A minibinder against a Pseudomonadota PIN domain protein

The starting design is a 73-residue helical minibinder that rests its third and fourth helices against a mostly helical face of its target, a predicted nucleic acid-binding protein from Pseudomonadota that contains a PIN domain. All structures and binding effects here are inferred by computation, not measured.

Target sequence: MATKNERSRNRRRSEGDARRVGRALLMSCVVDTNLLIYFLADAVDESVLQRIEQALRDQARISVITRMEVLGWRGHTDDSRARARFLLDQLDEIALTSPVVERVIEIRSSLAIKLPDAIIAASALIENLPLMTPNIADFKRVPGLVLMDPFAA

Starting design: QLLSDEELEEFLENRSGNPFFKKLLKFYKKYMKKGKSARRFYRVIILILAARGGDFDFSEFEELLDEEEDEDE

Predicted starting complex, target first:
Amino acid sequence: MATKNERSRNRRRSEGDARRVGRALLMSCVVDTNLLIYFLADAVDESVLQRIEQALRDQARISVITRMEVLGWRGHTDDSRARARFLLDQLDEIALTSPVVERVIEIRSSLAIKLPDAIIAASALIENLPLMTPNIADFKRVPGLVLMDPFAA
Amino acid sequence: QLLSDEELEEFLENRSGNPFFKKLLKFYKKYMKKGKSARRFYRVIILILAARGGDFDFSEFEELLDEEEDEDE
């Protein structure tokens, strides 16, 4: 019988292959801050709203920075902030772990990218998930990051 | 396309023998009285909760709905 570490490594390698194939089958993704704002404000075409909706239904994740940006907006009413908080509470949130932090450092050392965007990109990379974002130009320079453009028809 | 409002209602009705989905159906019917933007918000919440199933404390969700509604119960 394989040791605990050997069995864990073997299972992870097998699951890694399945996740790569699962990406082709459209599994989970990370949704960036702007898309959640657009969804909450009903500010884009129905087809874009439906793609965001599908991602949320498929257990989309967010970076912790997205919670900060969405809830910290001073323009919220009490009602709109409560609704935003309730939605975000239903989503899985990627913490700013040491691996994410190290990846942020790596990204920012090689690319002129804003810190919030680097955190979002690093979160997606560490989780091996695509990033759904309208800002393709900003993120396409991040090596290894798979992008989903909800505005692409 | 994904689920329409009618398809979501049917999905919840077919499962309303389960108390969890019965409550979701109640919330779905409440959101039908909302404006377009609010309906989309509550629809997504219901979709997320239906996909997760199980043990959820509806009290905060009920408060959000009741504050926007002339509720009759």
């Amino acid at each position: 019988m394989a040791t605990k570490n050997e069995r864990s490594r073997n299972r992870r390698r097998s699951e890694g292959d399945a996740r790569r194939v699962g990406r082709a089958l459209l599994m989970s993704c990370v949704v960036d801050t702007n898309l959640l704002i657009y969804f909450l404000a009903d500010a884009v075409d129905e087809s874009v709203l439906q793609r965001i909706e599908q991602a949320l239904r498929d257990q989309a994740r967010i970076s912790v920075i997205t919670r900060m940006e969405v809830l910290g907006w001073r323009g919220h009413t009490d009602d709109s902030r409560a609704r935003a908080r309730f939605l975000l509470d239903q989503l899985d949130e990627i913490a700013l772990t040491s691996p994410v932090v190290e990846r942020v450092i790596e990204i920012r050392s090689s690319l002129a990218i804003k810190l919030p965007d680097a955190i979002i990109a690093a979160s997606a990379l560490i989780e091996n998930l695509p990033l759904m974002t309208p800002n393709i130009a900003d993120f396409k320079r991040v090596p290894g990051l798979v992008l989903m453009d909800p505005f692409a028809a | 396309q994904l689920l329409s409002d009618e398809e979501l209602e049917e999905f919840l009705e077919n499962r309303s023998g389960n108390p969890f989905f019965k409550k979701l159906l109640k919330f779905y019917k409440k959101y039908m009285k909302k404006g377009k933007s609010a309906r989309r918000f509550y629809r997504v919440i219901i979709l997320i909760l239906a996909a997760r199933g199980g043990d959820f404390d509806f009290s905060e969700f009920e408060e959000l709905l009741d504050e926007e509604e002339d509720e009759d119960e």

On binder helix 3, Phe41, Val44, Ile45 and Ile48 cover a hydrophobic patch formed by target Phe39, Leu40, Leu56, Phe86 and Leu87. Beside it, binder Arg40 and Arg43 meet an acidic edge at target Glu46 and Glu53. Helix 4 gathers around target Phe86, and Glu68 in the binder's tail pairs with target Arg83. This design serves as the first lead.

Variant 1. The swaps are Leu2Pro, Lys36Arg, Ala38Leu and Phe61Leu. Leu2 rests on target Gln54, Lys36 grazes target Asp42 and Glu46, Ala38 has no stable partner, and Phe61 lies against target Phe86. Predicted binding is much stronger, and the variant becomes the current lead. Leu38 now reaches target Arg83 and Leu61 stays on target Phe86, while Pro2 only brushes the surface and Arg36 holds no steady contact. The added packing at position 38 may help, but no swap is tested alone.

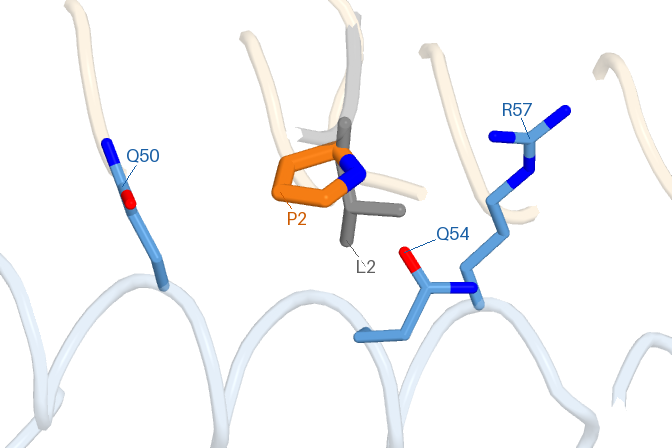
Leu2Pro near target Gln50, Gln54 and Arg57, with the old side chain gray, the new one orange and target residues blue. Here and below, any dashes link polar atoms that lie close in one sampled model; some don't hold up in repeat predictions, and the text doesn't count them.

Variant 2. Leu3Met, Ser37Lys, Val44Ala and Leu65Ile come together. Leu3 and Ser37 skim target Arg57 and Asp42 respectively, Val44 touches target Phe39, Glu53 and Leu56, and Leu65 makes no lasting contact. Predicted affinity rises, and all four swaps are carried forward. Lys37 settles against target Ala41 and Asp42, and binder Arg36 takes over from Arg40 in a salt bridge to that aspartate. Ala44 retains only target Phe39. A better fit around the target's Asp42 loop may offset the smaller side chain, though the contributions cannot be separated.

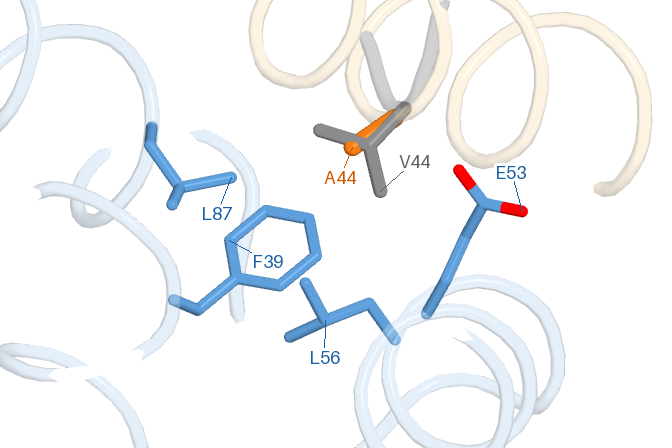
Val44Ala among target Phe39, Glu53, Leu56 and Leu87.

Variant 3. Glu68Asp shortens a tail residue that lies along target Arg83 and forms a salt bridge with it. The predicted effect is positive, so Asp68 joins the current lead. It preserves the bridge, although it sits near the like charge of target Asp79. Binder Glu67 is no longer close to that target residue. The shorter acid may hold the ion pair with less flexibility, or place the acidic tail more comfortably.

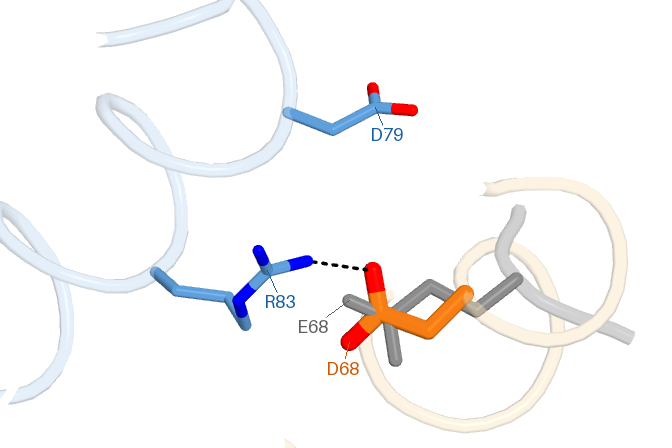
Glu68Asp beside target Asp79 and Arg83.

Variant 4. Lys37Ser, Arg40Lys, Phe41Leu and Arg52Gly all fall on helix 3. Lys37 touches target Ala41 and Asp42, Arg40 pairs with target Glu46 and Glu53, Phe41 covers target Leu40 and Arg83, and Arg52 hydrogen-bonds to the backbone of target Gln90. Predicted binding is much weaker, and the current lead stays. The variant cannot be placed reliably on the target, so its contacts are unknown. Reduced packing and a helix-loosening glycine are both possible causes.

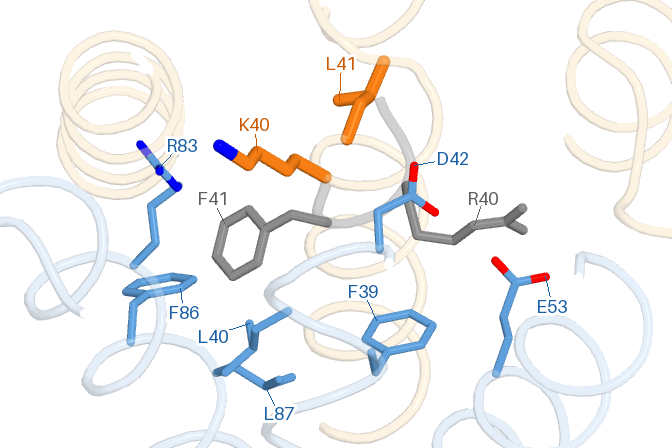
Arg40Lys and Phe41Leu, overlaid on the earlier design's pose, with target Phe39, Leu40, Asp42, Glu53 and Arg83 among the residues drawn.

Variant 5. This variant combines Arg43Asn, Ile48Phe, Arg52Lys and Glu60Trp. In that order, the old residues meet target Glu53, Leu56, the Gln90 backbone and Phe86. Predicted affinity falls sharply, and the set is dropped. No dependable binding arrangement emerges. Removing a salt bridge while adding two bulky rings could disrupt the fit, but the loss cannot be assigned to one swap.

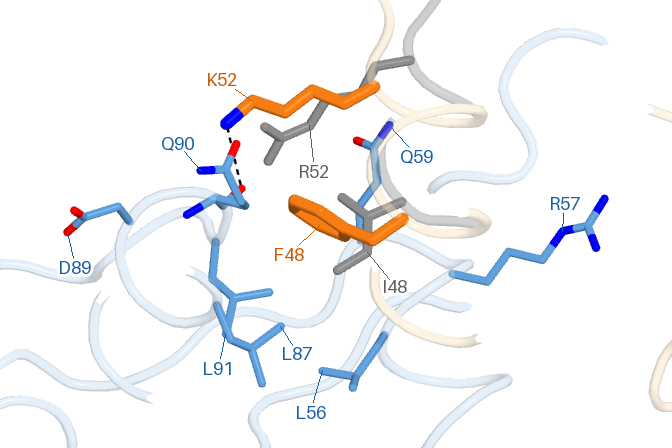
Ile48Phe and Arg52Lys with target residues including Leu56, Arg57, Leu87 and Gln90.

Variant 6. Arg40Ile replaces a helix 3 side chain that lies over target Phe39 and Leu49 and bridges to target Glu46 and Glu53. The swap is predicted to weaken binding and is not kept. Ile40 still touches both hydrophobic residues, along with target Asp42, but cannot form salt bridges. Packing alone seems a poor substitute for positive charge at a site ringed by acids.

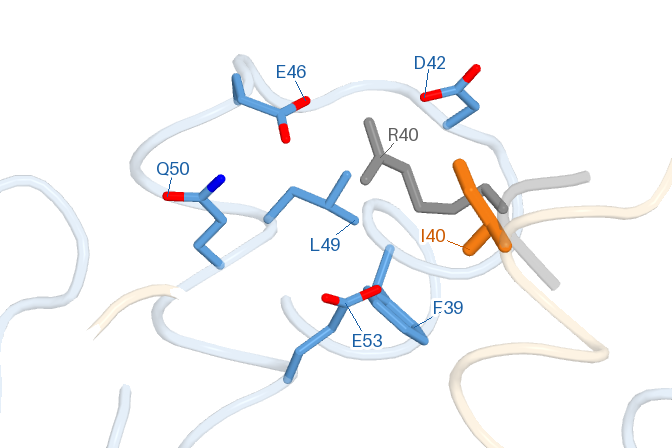
Arg40Ile amid target Phe39, Asp42, Glu46, Leu49 and Glu53.

Variant 7. One helical turn along, Arg43Tyr changes a residue that both leans on target Glu53 and pairs with its charge. The predicted effect is strongly negative, leaving the current lead in place. Tyr43 remains against the glutamate without the salt bridge, and binder Arg36 also loses its bridge to target Asp42. Since the packing survives, charge is probably what matters most here.

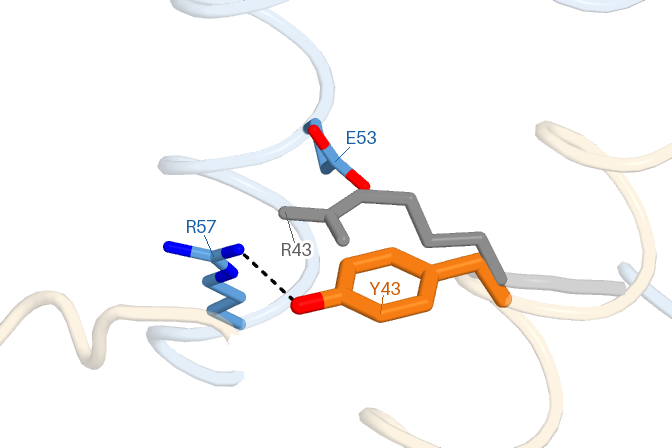
Arg43Tyr next to target Glu53 and Arg57.

Variant 8. Arg40Lys revisits the arginine that spans target Phe39, Leu49, Glu46 and Glu53. Predicted binding is about the same, and the current lead keeps arginine. Lys40 rests on target Leu49 and forms its salt bridge with target Asp42 instead. Taken with variant 6, this suggests that the position needs a positive charge but is flexible about which acid receives it.

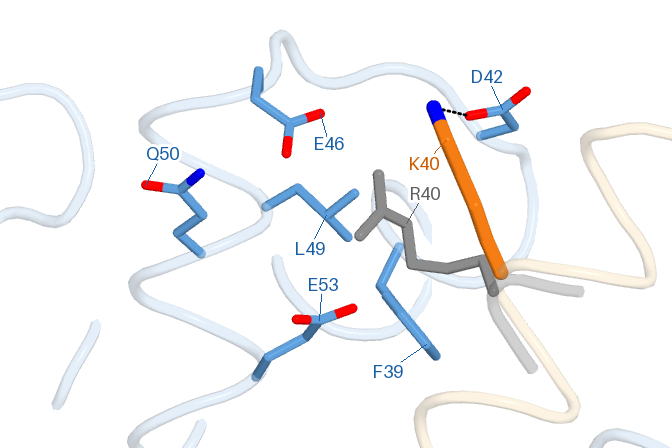
Arg40Lys amid target Phe39, Asp42, Glu46, Leu49 and Glu53.

Variant 9. The swaps are Arg36Glu, Leu47Met, Leu61Glu and Glu71Ala. Arg36 pairs with target Asp42, Leu47 lies across target Glu53 and Arg57, Leu61 touches target Phe86, and Glu71 is near target Asp79. Together they are predicted to weaken binding greatly, and none is retained. The modelled complex is too uncertain to read for contacts. One new acid facing an aspartate and another facing an aromatic ring are plausible liabilities, though neither is isolated.

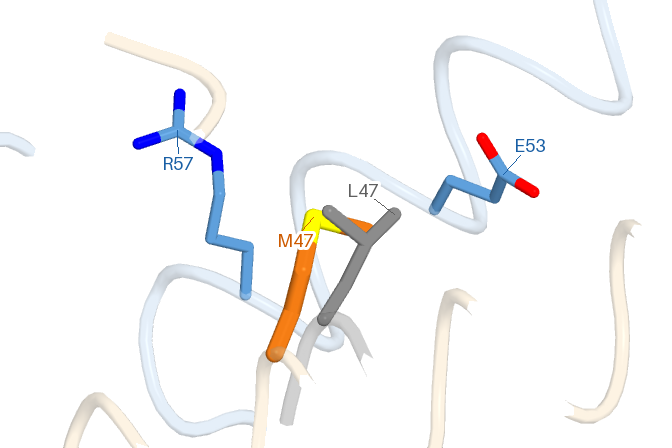
Leu47Met beside target Glu53 and Arg57.

Variant 10. Leu38Tyr, Phe41Lys, Ile48Met and Glu71His are made together. Leu38 and Phe41 share target Arg83, Phe41 also meets target Leu40, Ile48 sits on target Leu56, and Glu71 neighbours target Asp79. Predicted affinity falls steeply, so the current lead is unchanged. Again the binder finds no convincing placement. Putting lysine into the hydrophobic patch may be costly, but the other swaps could contribute.

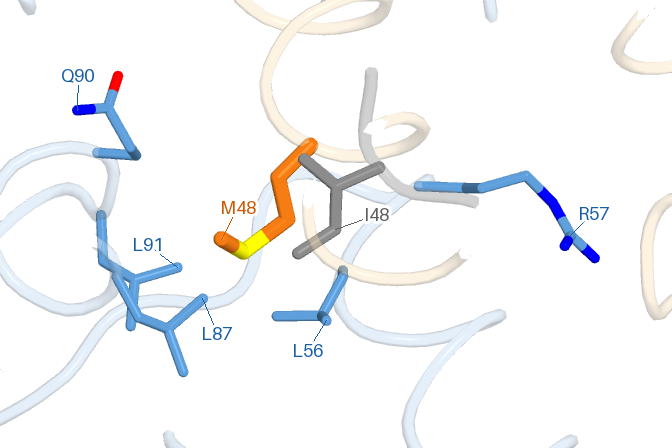
Ile48Met with target Leu56, Arg57, Leu87, Gln90 and Leu91.

Variant 11. Arg52Lys alone alters the helix 3 residue that hydrogen-bonds to the backbone of target Gln90. Predicted binding is stronger, and this becomes the current lead. Lys52 makes the same bond. Elsewhere, binder Gln1 gains a hydrogen bond to target Arg57, and binder Arg40 gains one to the backbone of target Val44 while leaving target Phe39. The local contact does not explain the gain, which may reflect these distant adjustments. It also suggests that this swap was not by itself the problem in variant 5.

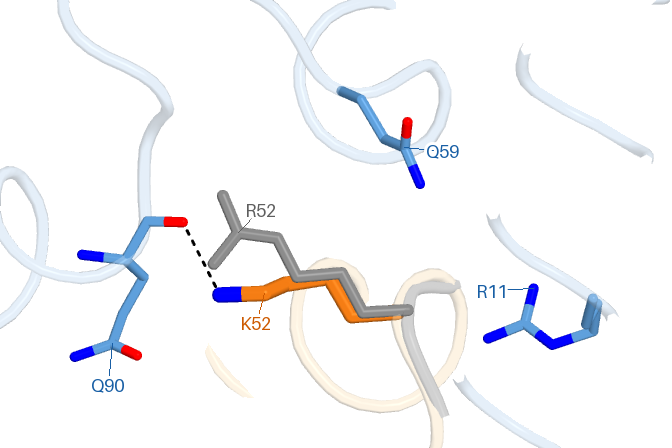
Arg52Lys near target Arg11, Gln59 and Gln90, with the old binder overlaid on the new pose.

Variant 12. This variant carries Pro2Arg, Leu47Arg, Leu61Glu and Leu64Tyr. Pro2 contacts target Gln50, Leu47 spans target Glu53 and Arg57, and both helix 4 leucines press against target Phe86. The predicted effect is large and negative, and the swaps are discarded. With no trustworthy pose, any explanation is tentative. Leu61Glu also appears in variant 9, consistent with a need for nonpolar contact there, but both times it has company.

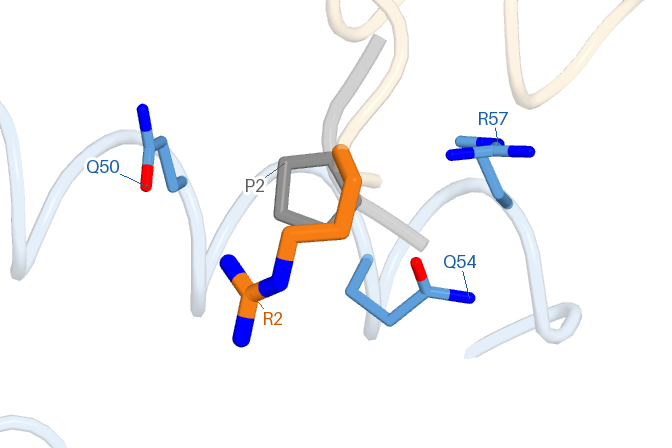
Pro2Arg, overlaid on the earlier design's pose, near target Gln50, Gln54 and Arg57.

Variant 13. Asp68Tyr exchanges the tail acid that bridges to target Arg83 and lies close to target Asp79. Predicted binding is far weaker, and Asp68 stays. Tyr68 lies against target Asp79, ending the like-charge approach but giving up the salt bridge. Both glutamate and aspartate make that bridge, which appears to be worth more than relief from the nearby repulsion.

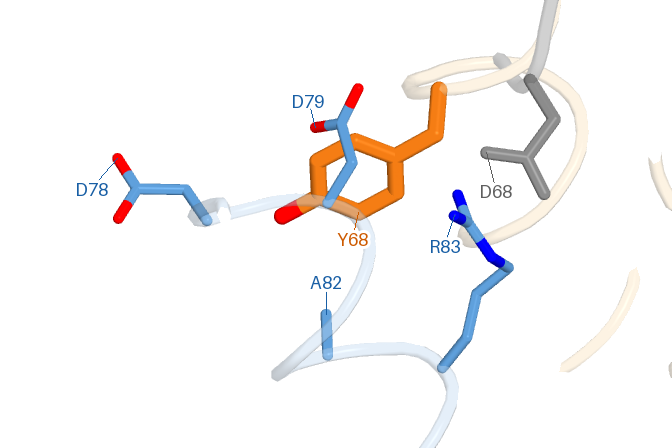
Asp68Tyr with target Asp78, Asp79, Ala82 and Arg83.

Variant 14. Arg36Asn puts a short, neutral amide in place of the helix 3 arginine paired with target Asp42. Predicted affinity falls markedly, and the swap is set aside. Asn36 has no stable partner, binder Lys37 comes away from target Ala41 and Asp42, and binder Phe41 leaves target Leu40. In the current lead, the long cation probably anchors this end of the helix and helps seat its neighbours.

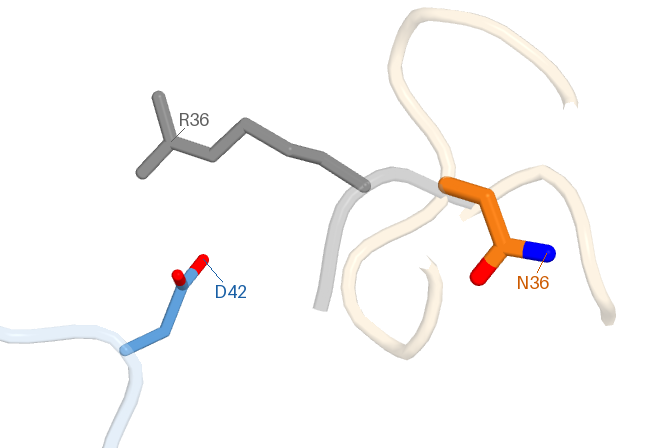
Arg36Asn near target Asp42.

Variant 15. Ile48Trp enlarges the helix 3 residue resting on target Leu56. It is predicted to weaken binding substantially, so isoleucine remains. Trp48 touches target Leu56 and Gln90 and hydrogen-bonds to the backbone of the former, but the binder shifts. Its Arg36 loses the bridge to target Asp42, and its Lys37 leaves target Ala41. The ring seems too large for the original seating, gaining local contacts at the expense of the helix's other end.

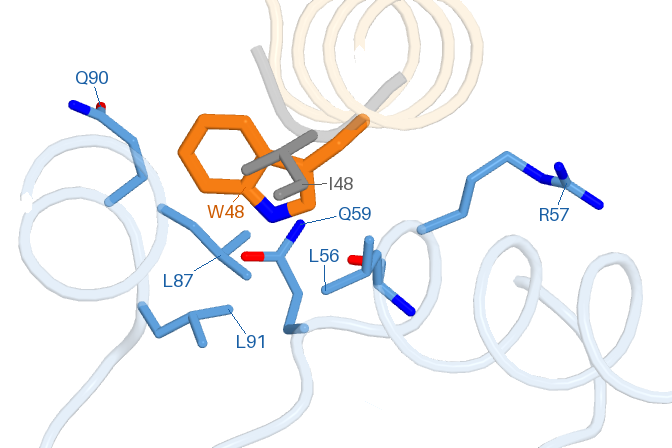
Ile48Trp among target Leu56, Arg57, Gln59, Leu87, Gln90 and Leu91.

Variant 16. Phe27Ile changes a helix 2 residue that has no sustained contact with the target. Predicted affinity rises, and the swap enters the current lead. Ile27 is likewise away from the interface, and binder Gln1 loses its hydrogen bond to target Arg57. These contacts do not account for the gain. An effect on the binder's own helix packing is possible.

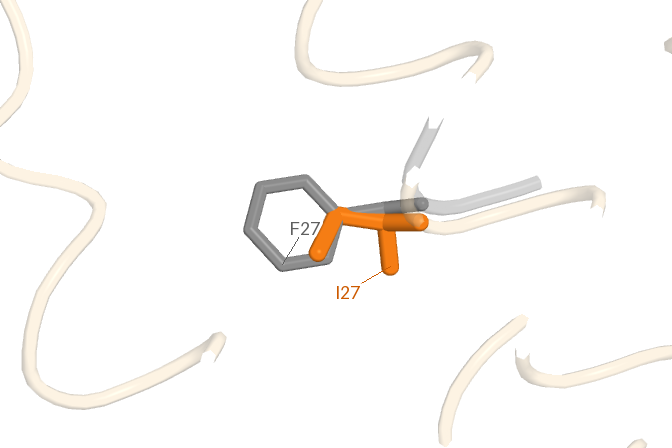
Phe27Ile, with no target residue close enough to draw.

Variant 17. Glu71Gln neutralises a tail residue that has no steady partner in the current lead. Predicted binding is essentially unchanged, and the swap is not adopted. Gln71 finds no partner either, suggesting that charge this far along the tail matters little.

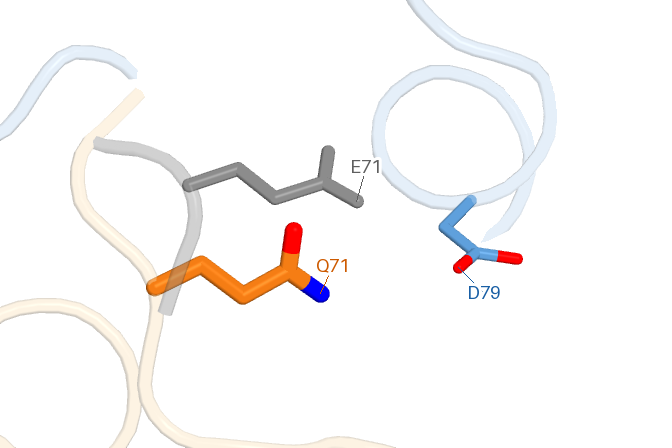
Glu71Gln shown with target Asp79.

Variant 18. The swaps are Asn14Glu and Ser16Ala in helix 1, Lys23Glu in helix 2, and Leu64Glu in helix 4. Of the old residues, only Leu64 steadily touches the target, at Ala82 and Phe86. The predicted effect is negative, and the current lead stands. Glu64 makes neither contact and binder Glu60 also leaves target Phe86, although the binder's N-terminus gains contacts with target Gln54 and Arg57. Lost cover over the aromatic ring is a likely cause, but the three remote swaps may play a part.

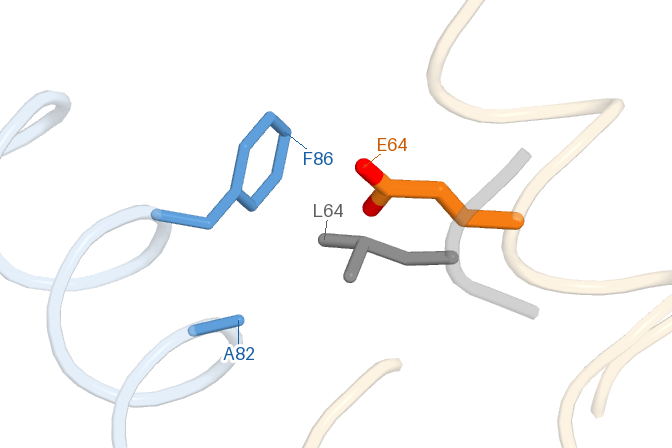
Leu64Glu beside target Ala82 and Phe86.

The best design overall is variant 16, which accumulates Leu2Pro, Leu3Met, Phe27Ile, Lys36Arg, Ser37Lys, Ala38Leu, Val44Ala, Arg52Lys, Phe61Leu, Leu65Ile and Glu68Asp. Its predicted binding is much stronger than that of the starting design, and its interface is modelled with confidence.

Final design: QPMSDEELEEFLENRSGNPFFKKLLKIYKKYMKKGRKLRRFYRAIILILAAKGGDFDFSELEELIDEDEDEDE

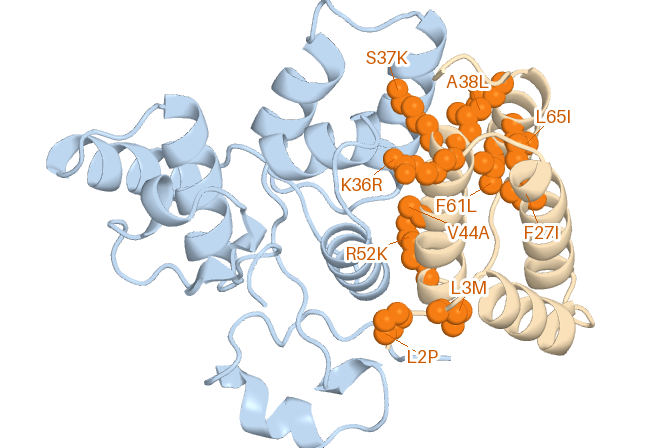
The whole final complex, with the target pale blue, the binder pale orange and side chains that differ from the start as orange spheres.

For this target, the predictions favor a binder whose helix 3 presents long, positive side chains to the acidic edge formed by target Asp42, Glu46 and Glu53. Single swaps support arginine at binder positions 36 and 43, and either arginine or lysine at 40. They also favor lysine at 52, facing the backbone of target Gln90, and an acid at 68, preferably aspartate, to pair with target Arg83.

Between these polar anchors, the predictions favor a nonpolar face. Binder Leu38, Phe41, Ala44, Ile45 and Ile48 cover the hydrophobic patch and adjoining target Arg83, while binder Leu61 and Leu64 shield target Phe86. Most of these positions change only in groups, and Ile45 is never varied, so their exact preferences are less certain. The predictions argue against removing the charges at binder positions 36, 40, 43 or 68 and against a side chain as large as tryptophan at 48. More tentatively, they disfavor charged residues at 41, 61 or 64.